# Side-chain requirements for an antibody Fv against a cyclin-dependent kinase regulatory subunit

A surface that interleaves acidic, basic and aliphatic side chains poses an awkward problem, because a charge that complements one residue may repel its neighbor or be buried against a leucine. The site examined here, on a eukaryotic cyclin-dependent kinase regulatory subunit, presents such a mixture. All structures and effects on binding are computed from models of the interface, and none is measured.

Target sequence: MPSAPHYSSKYYDDKYEYRHVILPSEISSLIPRDVLLTEDECRKLGIRQSDGWEHYANHKPEPHILLFRRPHSGIPNDVDYL

Starting Fv: VH: QVQLQESGPGLVKPSETLSLTCTVSGFSVSSYSSHWVRQAPGKGLEWLGVITSGGTTSYNTPFTSRLTISVDTSKNQFSLKLSSVTAADTAVYYCAREDSDALDHWGQGTLVTVSS VL: EIVLTQSPDFQSVTPKEKVTITCRASQSVIIMLHWYQQKPDQSPKLLIKHADELQSGIPSRFSGSGSGTDFTLTINSLEAEDAATYYCQQSLFQPWTFGQGTKLEIK

Computed backbone of the complex, before any changes:
């Protein structure tokens, strides 16, 4: 059975919510080098996220870790610190 | 009934802009990704680009500086503009709808000839 | 860019015989490989998506198989109406690419 992606908790700044996704090697080996993926490409690779998450960077020391962000309208009150 | 139909001038002069419109019926352009594909006479199929249901565009590498795909949801249409054309841009141009990772419905195609 | 190479480029076939067309991808496309039929002066028609999913309205003599880099389209008992050019196409990564095509003719 192939391993599934691992999803981090969310973290925030004043414009965006963020998360990172850790890919198993069999998925990460398919990704072209130094490329940011579209939402559709992420879905086809088995990355399961709600709408609007942008792959905006790779973690350069560990390129199988993809960094995602999405605009927010405010930080939830009941989830107030990192 | 899902239908797509290309329209626009069949003859374009070199260095000018090729402009095509795809009119769709049986579905909303805002609900599906919309693609342009072309086929030079006697040749194979070449993917040009896509506009997603969310309005994001992506273009095949040779066309990134010349190609614009846009959508008009009020008319249920999407469009292609290819600037600075040469004879190498002579082809049948198809619009197509994407459903579940594949191009499930295609227009009939329109021949565009680039000639003096 | 993912290159798709079809084999053969051309085949002349007797009706009712089995036809096999292959598509080889330059890297794995998982199952994001689709097959289209194009008859002369017509637009392409989707036959099979995701390597093996036969589309509604397509005769059951058509089937697809494969995953990764090696894919096959099979026509189990060829009919005269199947004379066309067949294309494979991948949609895993942009740019989306097509194979060069396989032209089938009826003897």
């Amino acid at each position: 059975m192939p391993s599934a992606p691992h999803y981090s908790s969310k973290y925030y700044d004043d414009k965006y919510e963020y998360r990172h996704v850790i890919l198993p090697s069999e998925i990460s080996s398919l990704i072209p080098r130094d490329v940011l993926l579209t939402e559709d490409e992420c879905r086809k690779l088995g990355i399961r996220q709600s709408d609007g998450w942008e792959h905006y960077a790779n973690h350069k020391p560990e390129p199988h870790i993809l960094l995602f962000r999405r605009p927010h309208s405010g930080i939830p009150n009941d989830v107030d610190y990192l | 009934q899902v239908q797509l139909q290309e329209s626009g001038p069949g003859l374009v002069k070199p260095s000018e802009t090729l402009s095509l419109t795809c009119t769709v019926s049986g579905f909303s352009v805002s609900s599906y990704s919309s693609h342009w594909v072309r086929q030079a006479p006697g040749k194979g199929l070449e993917w040009l680009g896509v506009i997603t249901s969310g309005g994001t565009t992506s273009y095949n590498t040779p066309f990134t500086s010349r190609l614009t795909i846009s959508v008009d949801t009020s008319k249920n249409q999407f469009s292609l503009k290819l600037s600075s054309v040469t004879a190498a841009d002579t082809a049948v141009y198809y619009c197509a709808r994407e459903d579940s990772d594949a191009l499930d419905h295609w227009g009939q195609g329109t021949l565009v000839t680039v000639s003096s | 860019e993912i290159v798709l190479t079809q084999s053969p480029d051309f085949q002349s076939v007797t009706p009712k015989e089995k036809v096999t067309i292959t598509c080889r991808a330059s890297q794995s496309v998982i199952i994001m490989l689709h097959w289209y039929q194009q008859k002369p002066d017509q637009s392409p028609k989707l036959l099979i998506k995701h390597a093996d999913e036969l589309q509604s309205g397509i005769p059951s003599r058509f089937s697809g198989s494969g995953s990764g880099t090696d894919f096959t389209l099979t026509i189990n008992s060829l009919e005269a109406e199947d004379a066309a050019t067949y294309y494979c196409q991948q949609s895993l990564f942009q740019p989306w690419t097509f194979g060069q095509g396989t032209k089938l003719e009826i003897k």

Numbering is sequential along each chain. Binder residues carry the prefix HC (heavy chain) or LC (light chain), and unprefixed residues belong to the target.

The site comprises helical residues L30, D40, E41, R43, K44 and L45, with loop residues P32 and V35 to T38. Initially, CDR-H3 lies beside D40 and R43, CDR-L1 meets target L30 and K44, and CDR-L3 covers E41, K44 and nearby hydrophobic residues.

## 1. HC 101 and LC 92

D to Y at HC position 101 with L to H at LC position 92 is predicted to bind far more weakly than the starting design. HC D101 forms a salt bridge with R43 and rests against K44, while LC L92 only grazes E41, K44 and L45. The variant cannot be placed reliably, so loss of the salt bridge is only a possible cause.

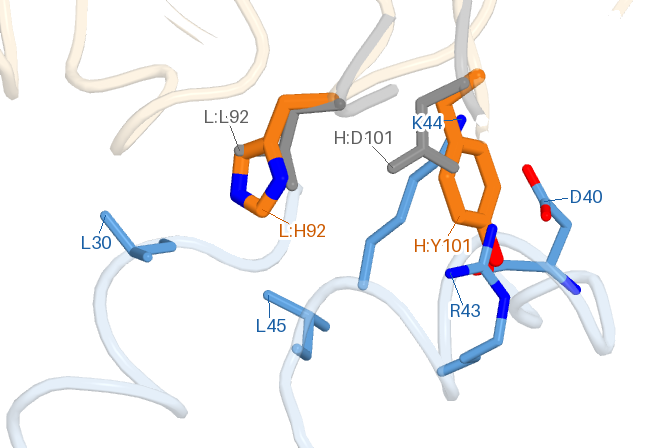
D to Y at HC 101 and L to H at LC 92 on the earlier pose, with old side chains gray, new ones orange and target residues, including R43 and K44, blue. The close-ups each come from a single predicted structure, whose polar contacts are dashed; a bond that most other predictions lack is treated as absent in the text.

## 2. LC 30 and 94

With I to L at LC position 30 and Q to R at LC position 94, the Fv is modelled to bind better, and both substitutions are carried forward. LC L30 preserves the packing against target L30. LC R94 keeps the backbone hydrogen bond to E41 and adds a salt bridge to it, packing against T38 and E41, and a hydrogen bond to the L36 backbone. A long cation plausibly suits this acidic spot, although neither substitution is tested alone.

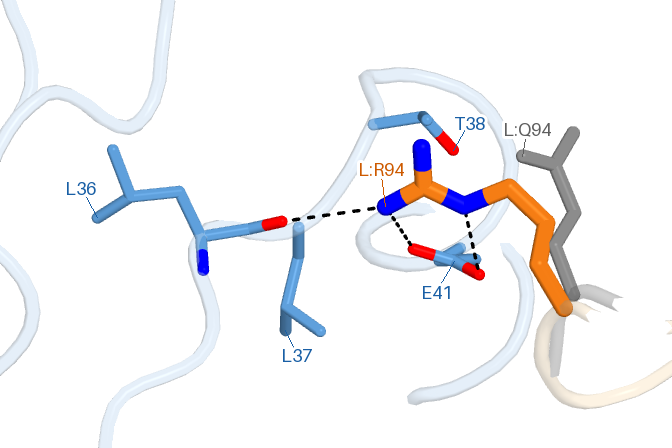
Q to R at LC 94, with target L36, L37, T38 and E41.

## 3. LC 92 and 93

For L to D at LC position 92 with F to L at LC position 93, we expect much weaker binding than for the best design so far. Beforehand, LC L92 lies against K44, and LC F93 spans target L30, I31, P32, L37, E41 and L45. No dependable pose emerges afterward. Partly burying a carboxylate in place of leucine may be costly.

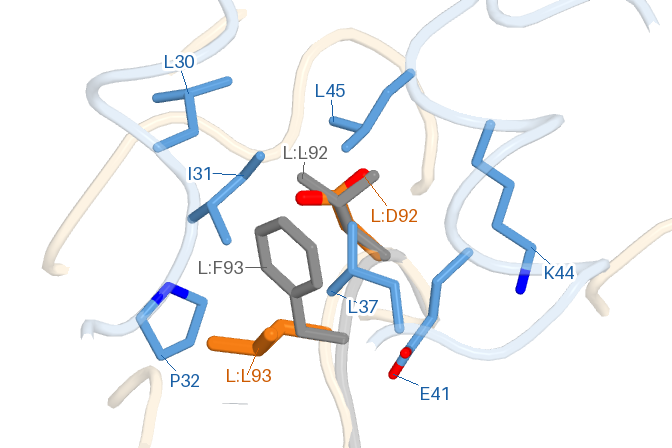
L to D at LC 92 and F to L at LC 93, overlaid on the earlier pose near target L37, E41 and K44.

## 4. HC 101 and LC 91

Against the best design so far, D to T at HC position 101 with S to D at LC position 91 is computed to bind far worse. HC D101 now pairs with both R43 and K44, whereas threonine makes no stable contact. LC D91 gains a salt bridge to K44, which apparently cannot make up for those lost.

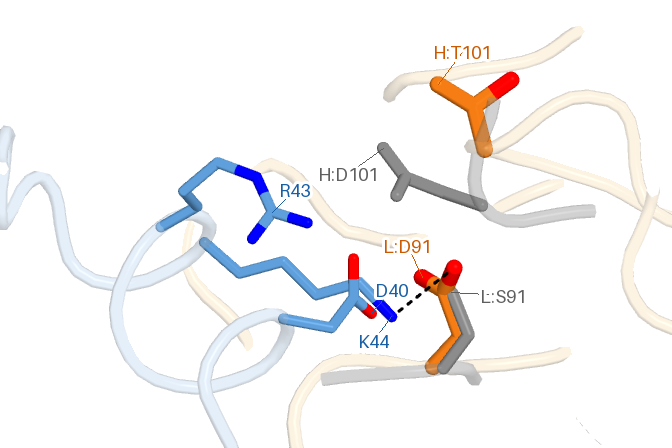
D to T at HC 101 and S to D at LC 91, with target D40, R43 and K44.

## 5. LC 92 and 94

Combining L to H at LC position 92 with R to Q at LC position 94 results in a large predicted loss of binding. The substitutions remove the leucine against K44 and the charge that pairs with E41. Either could matter, and the new binding geometry is uncertain.

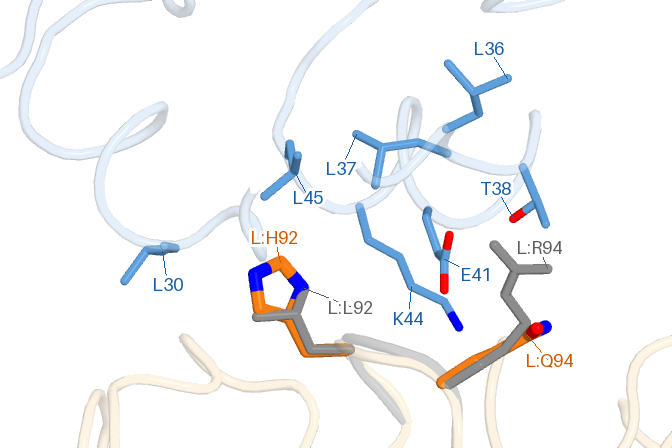
L to H at LC 92 and R to Q at LC 94, overlaid on the earlier pose near target L36, E41 and K44.

## 6. LC 27 and 92

For Q to V at LC position 27 with L to E at LC position 92, the computed verdict is a severely impaired binder. Valine cannot reproduce the side-chain hydrogen bond from LC Q27 to the backbone of target L30. Glutamate might in principle pair with K44, which LC L92 touches, but no credible complex supports that idea.

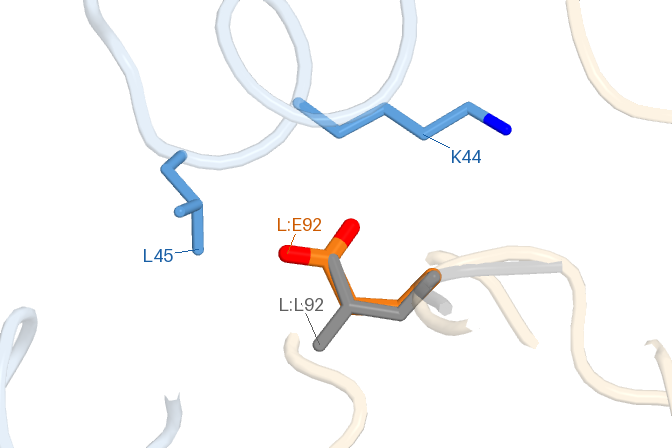
L to E at LC 92, overlaid on the earlier pose beside target K44 and L45.

## 7. LC 32 and 91

M to Y at LC position 32 with S to D at LC position 91 gives stronger predicted binding than the best design so far, and both are retained. LC Y32 lies against K44, as methionine does, and LC D91 adds a salt bridge to its backbone hydrogen bond with that lysine. HC D101 loses its K44 packing. An aromatic face and a carboxylate both suit lysine, so either may contribute.

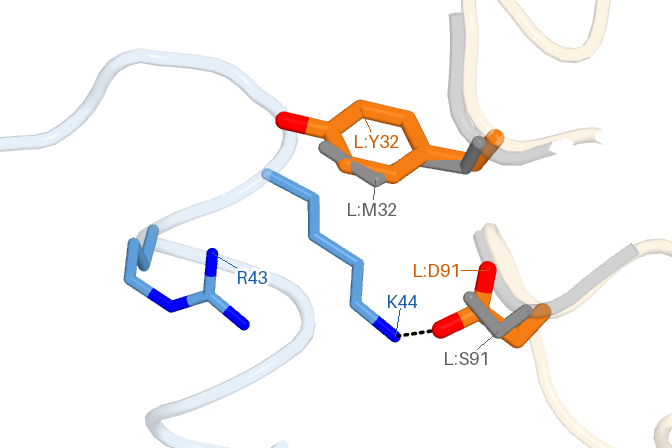
M to Y at LC 32 and S to D at LC 91, with target R43 and K44.

## 8. LC 28 and 32

With S to T at LC position 28 and Y to D at LC position 32, the Fv is modelled to bind much worse. LC S28 touches target L30 and LC Y32 touches K44, but their replacements cannot be located with confidence. Aspartate probably offers too little nonpolar surface for the lysine's methylene groups.

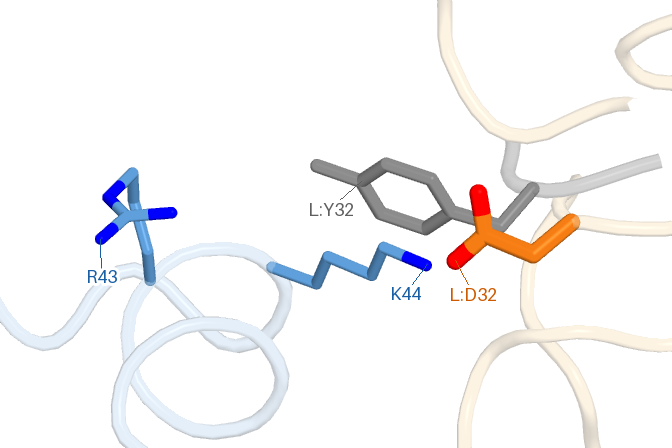
Y to D at LC 32, with target R43 and K44.

## 9. LC 32 and 94

For Y to F at LC position 32 with R to S at LC position 94, we expect far weaker binding. Phenylalanine still meets K44, but serine keeps only the backbone hydrogen bond to E41. Loss of arginine's salt bridge and loop contacts is the likelier cause, although a role for the tyrosine hydroxyl is not excluded.

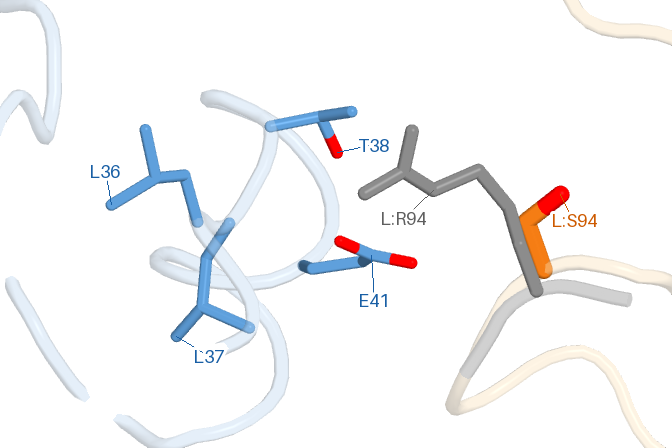
R to S at LC 94, with target L36, L37, T38 and E41.

## 10. LC 91 and 93

Against the best design so far, D to S at LC position 91 with F to L at LC position 93 is predicted to bind better, and both are carried forward. LC S91 keeps the backbone hydrogen bond to K44 without the salt bridge, and LC L93 retains only E41 among phenylalanine's partners. Meanwhile, HC D101 regains its K44 packing and LC L92 reaches L45. The loops may settle more favorably, but the contacts alone do not explain the gain.

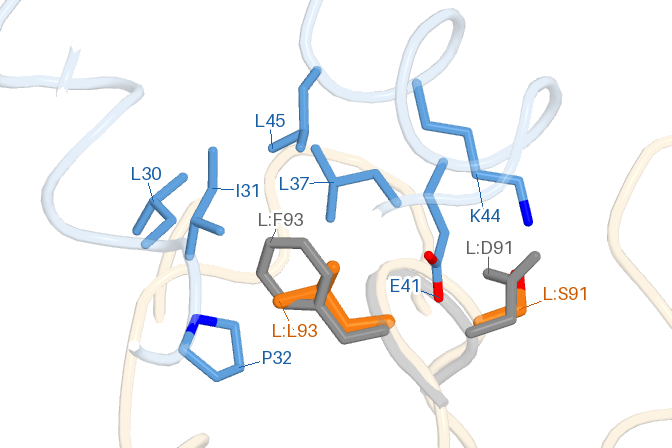
D to S at LC 91 and F to L at LC 93, with target residues including E41, K44 and L45.

## 11. LC 30 and 93

Combining L to M at LC position 30 with L to Q at LC position 93 produces a large loss in computed binding. The two leucines contact target L30 and E41, respectively, and the variant has no well-defined pose. Greater flexibility at the first position or polarity at the second could be responsible.

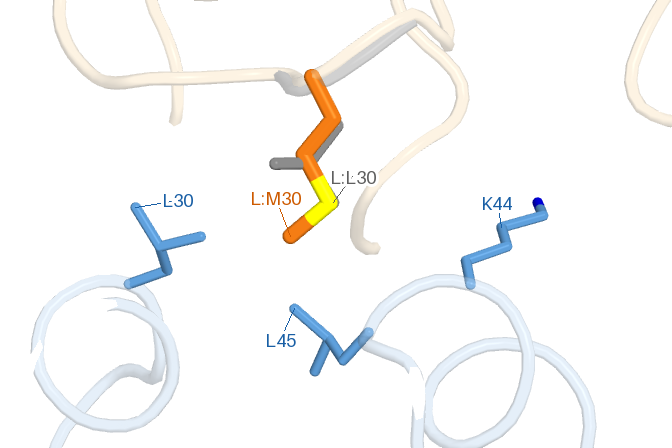
L to M at LC 30, overlaid on the earlier pose near target L30, K44 and L45.

## 12. HC 98 and LC 32

For E to T at HC position 98 with Y to E at LC position 32, the predicted verdict is a greatly impaired binder. HC T98 removes a like charge near D40 but makes no lasting contact. LC E32 still touches K44, without a salt bridge, and LC L30 gains L45. These contacts do not account for the loss, though glutamate may replace an aromatic face poorly.

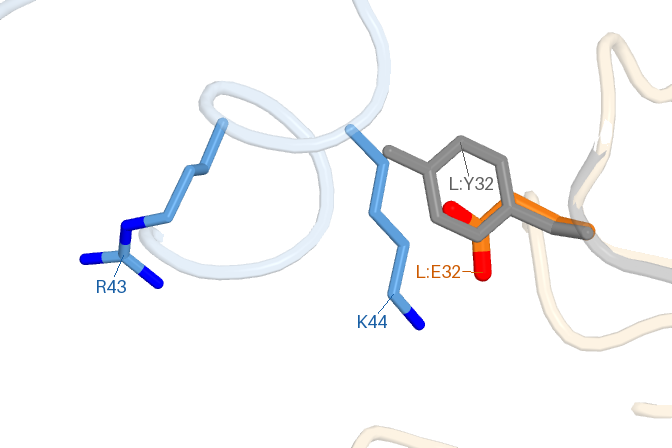
Y to E at LC 32, with target R43 and K44.

## 13. LC 32 and 91

Y to P at LC position 32 with S to L at LC position 91 gives far weaker modelled binding than the best design so far. Both original residues engage K44, and no trustworthy arrangement is found without them. Proline may distort CDR-L1, while leucine may crowd the lysine.

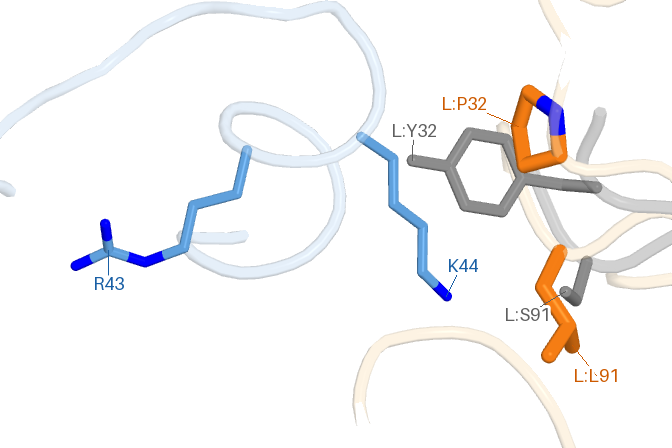
Y to P at LC 32 and S to L at LC 91, with target R43 and K44.

## 14. HC 98 and LC 93

With E to R at HC position 98 and L to D at LC position 93, the Fv is expected to bind much worse. Arginine could relieve repulsion near D40, but aspartate puts an acid where leucine rests against E41. That new repulsion may dominate, although the geometry is too uncertain to tell.

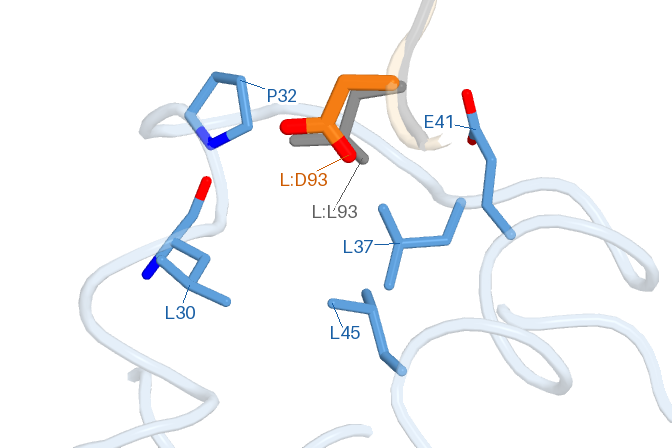
L to D at LC 93, overlaid on the earlier pose near target L37, E41 and L45.

## 15. LC 92 and 93

For L to R at both LC positions 92 and 93, we expect far weaker binding. The leucines together cover E41, K44 and L45, whereas the arginine variant has no reliable placement. Two bulky cations probably fit this packed region poorly, particularly beside K44.

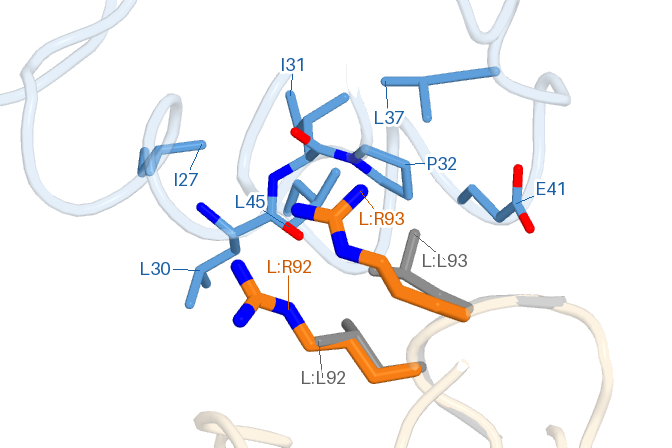
L to R at LC 92 and 93, overlaid on the earlier pose near target L30, E41 and L45.

## 16. LC 32 and 93

Against the best design so far, Y to K at LC position 32 with L to F at LC position 93 is computed to bind far worse. The original residues contact K44 and E41, and the new contacts are unresolved. Because earlier designs accommodate LC F93, suspicion falls on placing a lysine against K44.

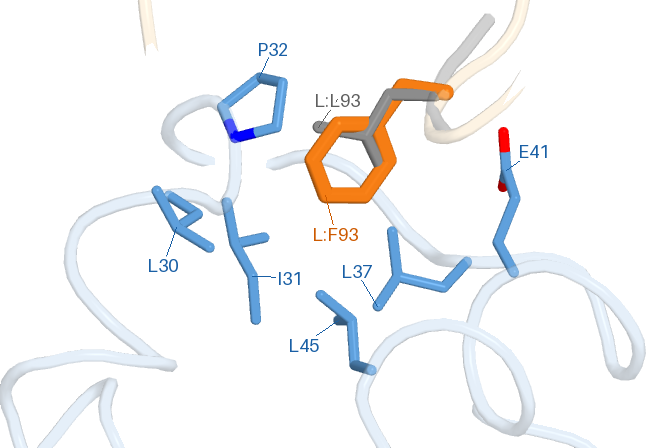
L to F at LC 93, with target residues including P32, L37 and E41.

## 17. LC 30 and 32

Combining L to R at LC position 30 with Y to F at LC position 32 results in a large predicted loss. Arginine brings charge to the hydrophobic contact with target L30, and phenylalanine removes the hydroxyl from the ring beside K44. Neither effect is isolated, and the variant's orientation is undetermined.

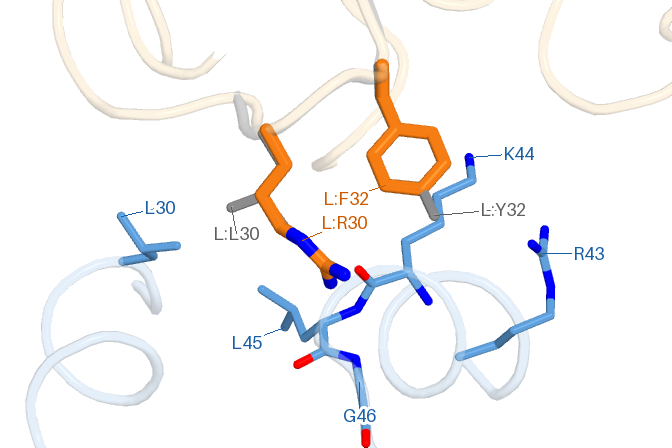
L to R at LC 30 and Y to F at LC 32, overlaid on the earlier pose near target L30 and K44.

## 18. LC 30 and 94

For L to W at LC position 30 with R to V at LC position 94, the modelled verdict is a much poorer binder. Tryptophan extends the packing from target L30 to I27 and L45. Valine keeps the packing and backbone hydrogen bond with E41 but loses the salt bridge and the L36 and T38 contacts. The added hydrophobic contact apparently does not compensate.

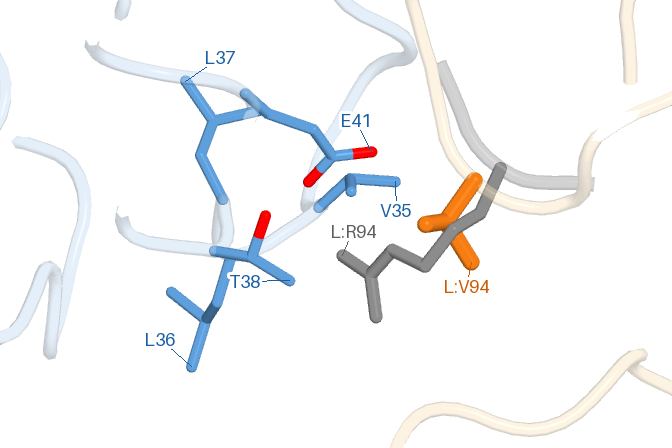
R to V at LC 94, with target V35, L36, L37, T38 and E41.

## The preferred design and the demands of the site

Design 10 is the best overall, with a confidently modelled interface and far better predicted binding than the start. Its net substitutions are all in the LC: I to L at position 30, M to Y at 32, F to L at 93 and Q to R at 94.

Final Fv: VH: QVQLQESGPGLVKPSETLSLTCTVSGFSVSSYSSHWVRQAPGKGLEWLGVITSGGTTSYNTPFTSRLTISVDTSKNQFSLKLSSVTAADTAVYYCAREDSDALDHWGQGTLVTVSS VL: EIVLTQSPDFQSVTPKEKVTITCRASQSVLIYLHWYQQKPDQSPKLLIKHADELQSGIPSRFSGSGSGTDFTLTINSLEAEDAATYYCQQSLLRPWTFGQGTKLEIK

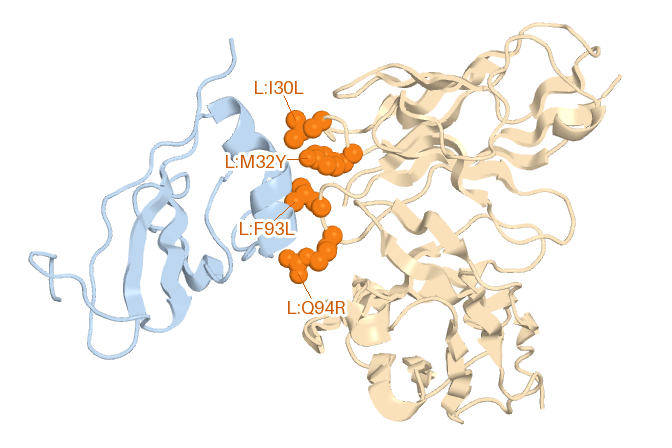
The final complex, with the target pale blue, the binder pale orange and side chains that differ from the start as orange spheres.

The predictions favor an interface organized around E41 and K44, although paired substitutions make each positional preference an inference. Arginine at LC 94 pairs with E41 and reaches the adjoining loop, while aspartate at HC 101 bridges R43 and K44 despite nearby D40. Tyrosine at LC 32 packs along K44, and a small residue at LC 91 binds it through the backbone, with no need for another salt bridge. Leucines at LC 30, 92 and 93 supply nonpolar packing, and LC Q27 bonds to the backbone of target L30.

The predictions disfavor designs that replace LC R94, LC Y32 or HC D101, or that put charge at LC 30, 92 or 93. Neither design that removes the like charge at HC 98 is an improvement, and broader contact from a larger aromatic residue does not by itself signal better predicted binding.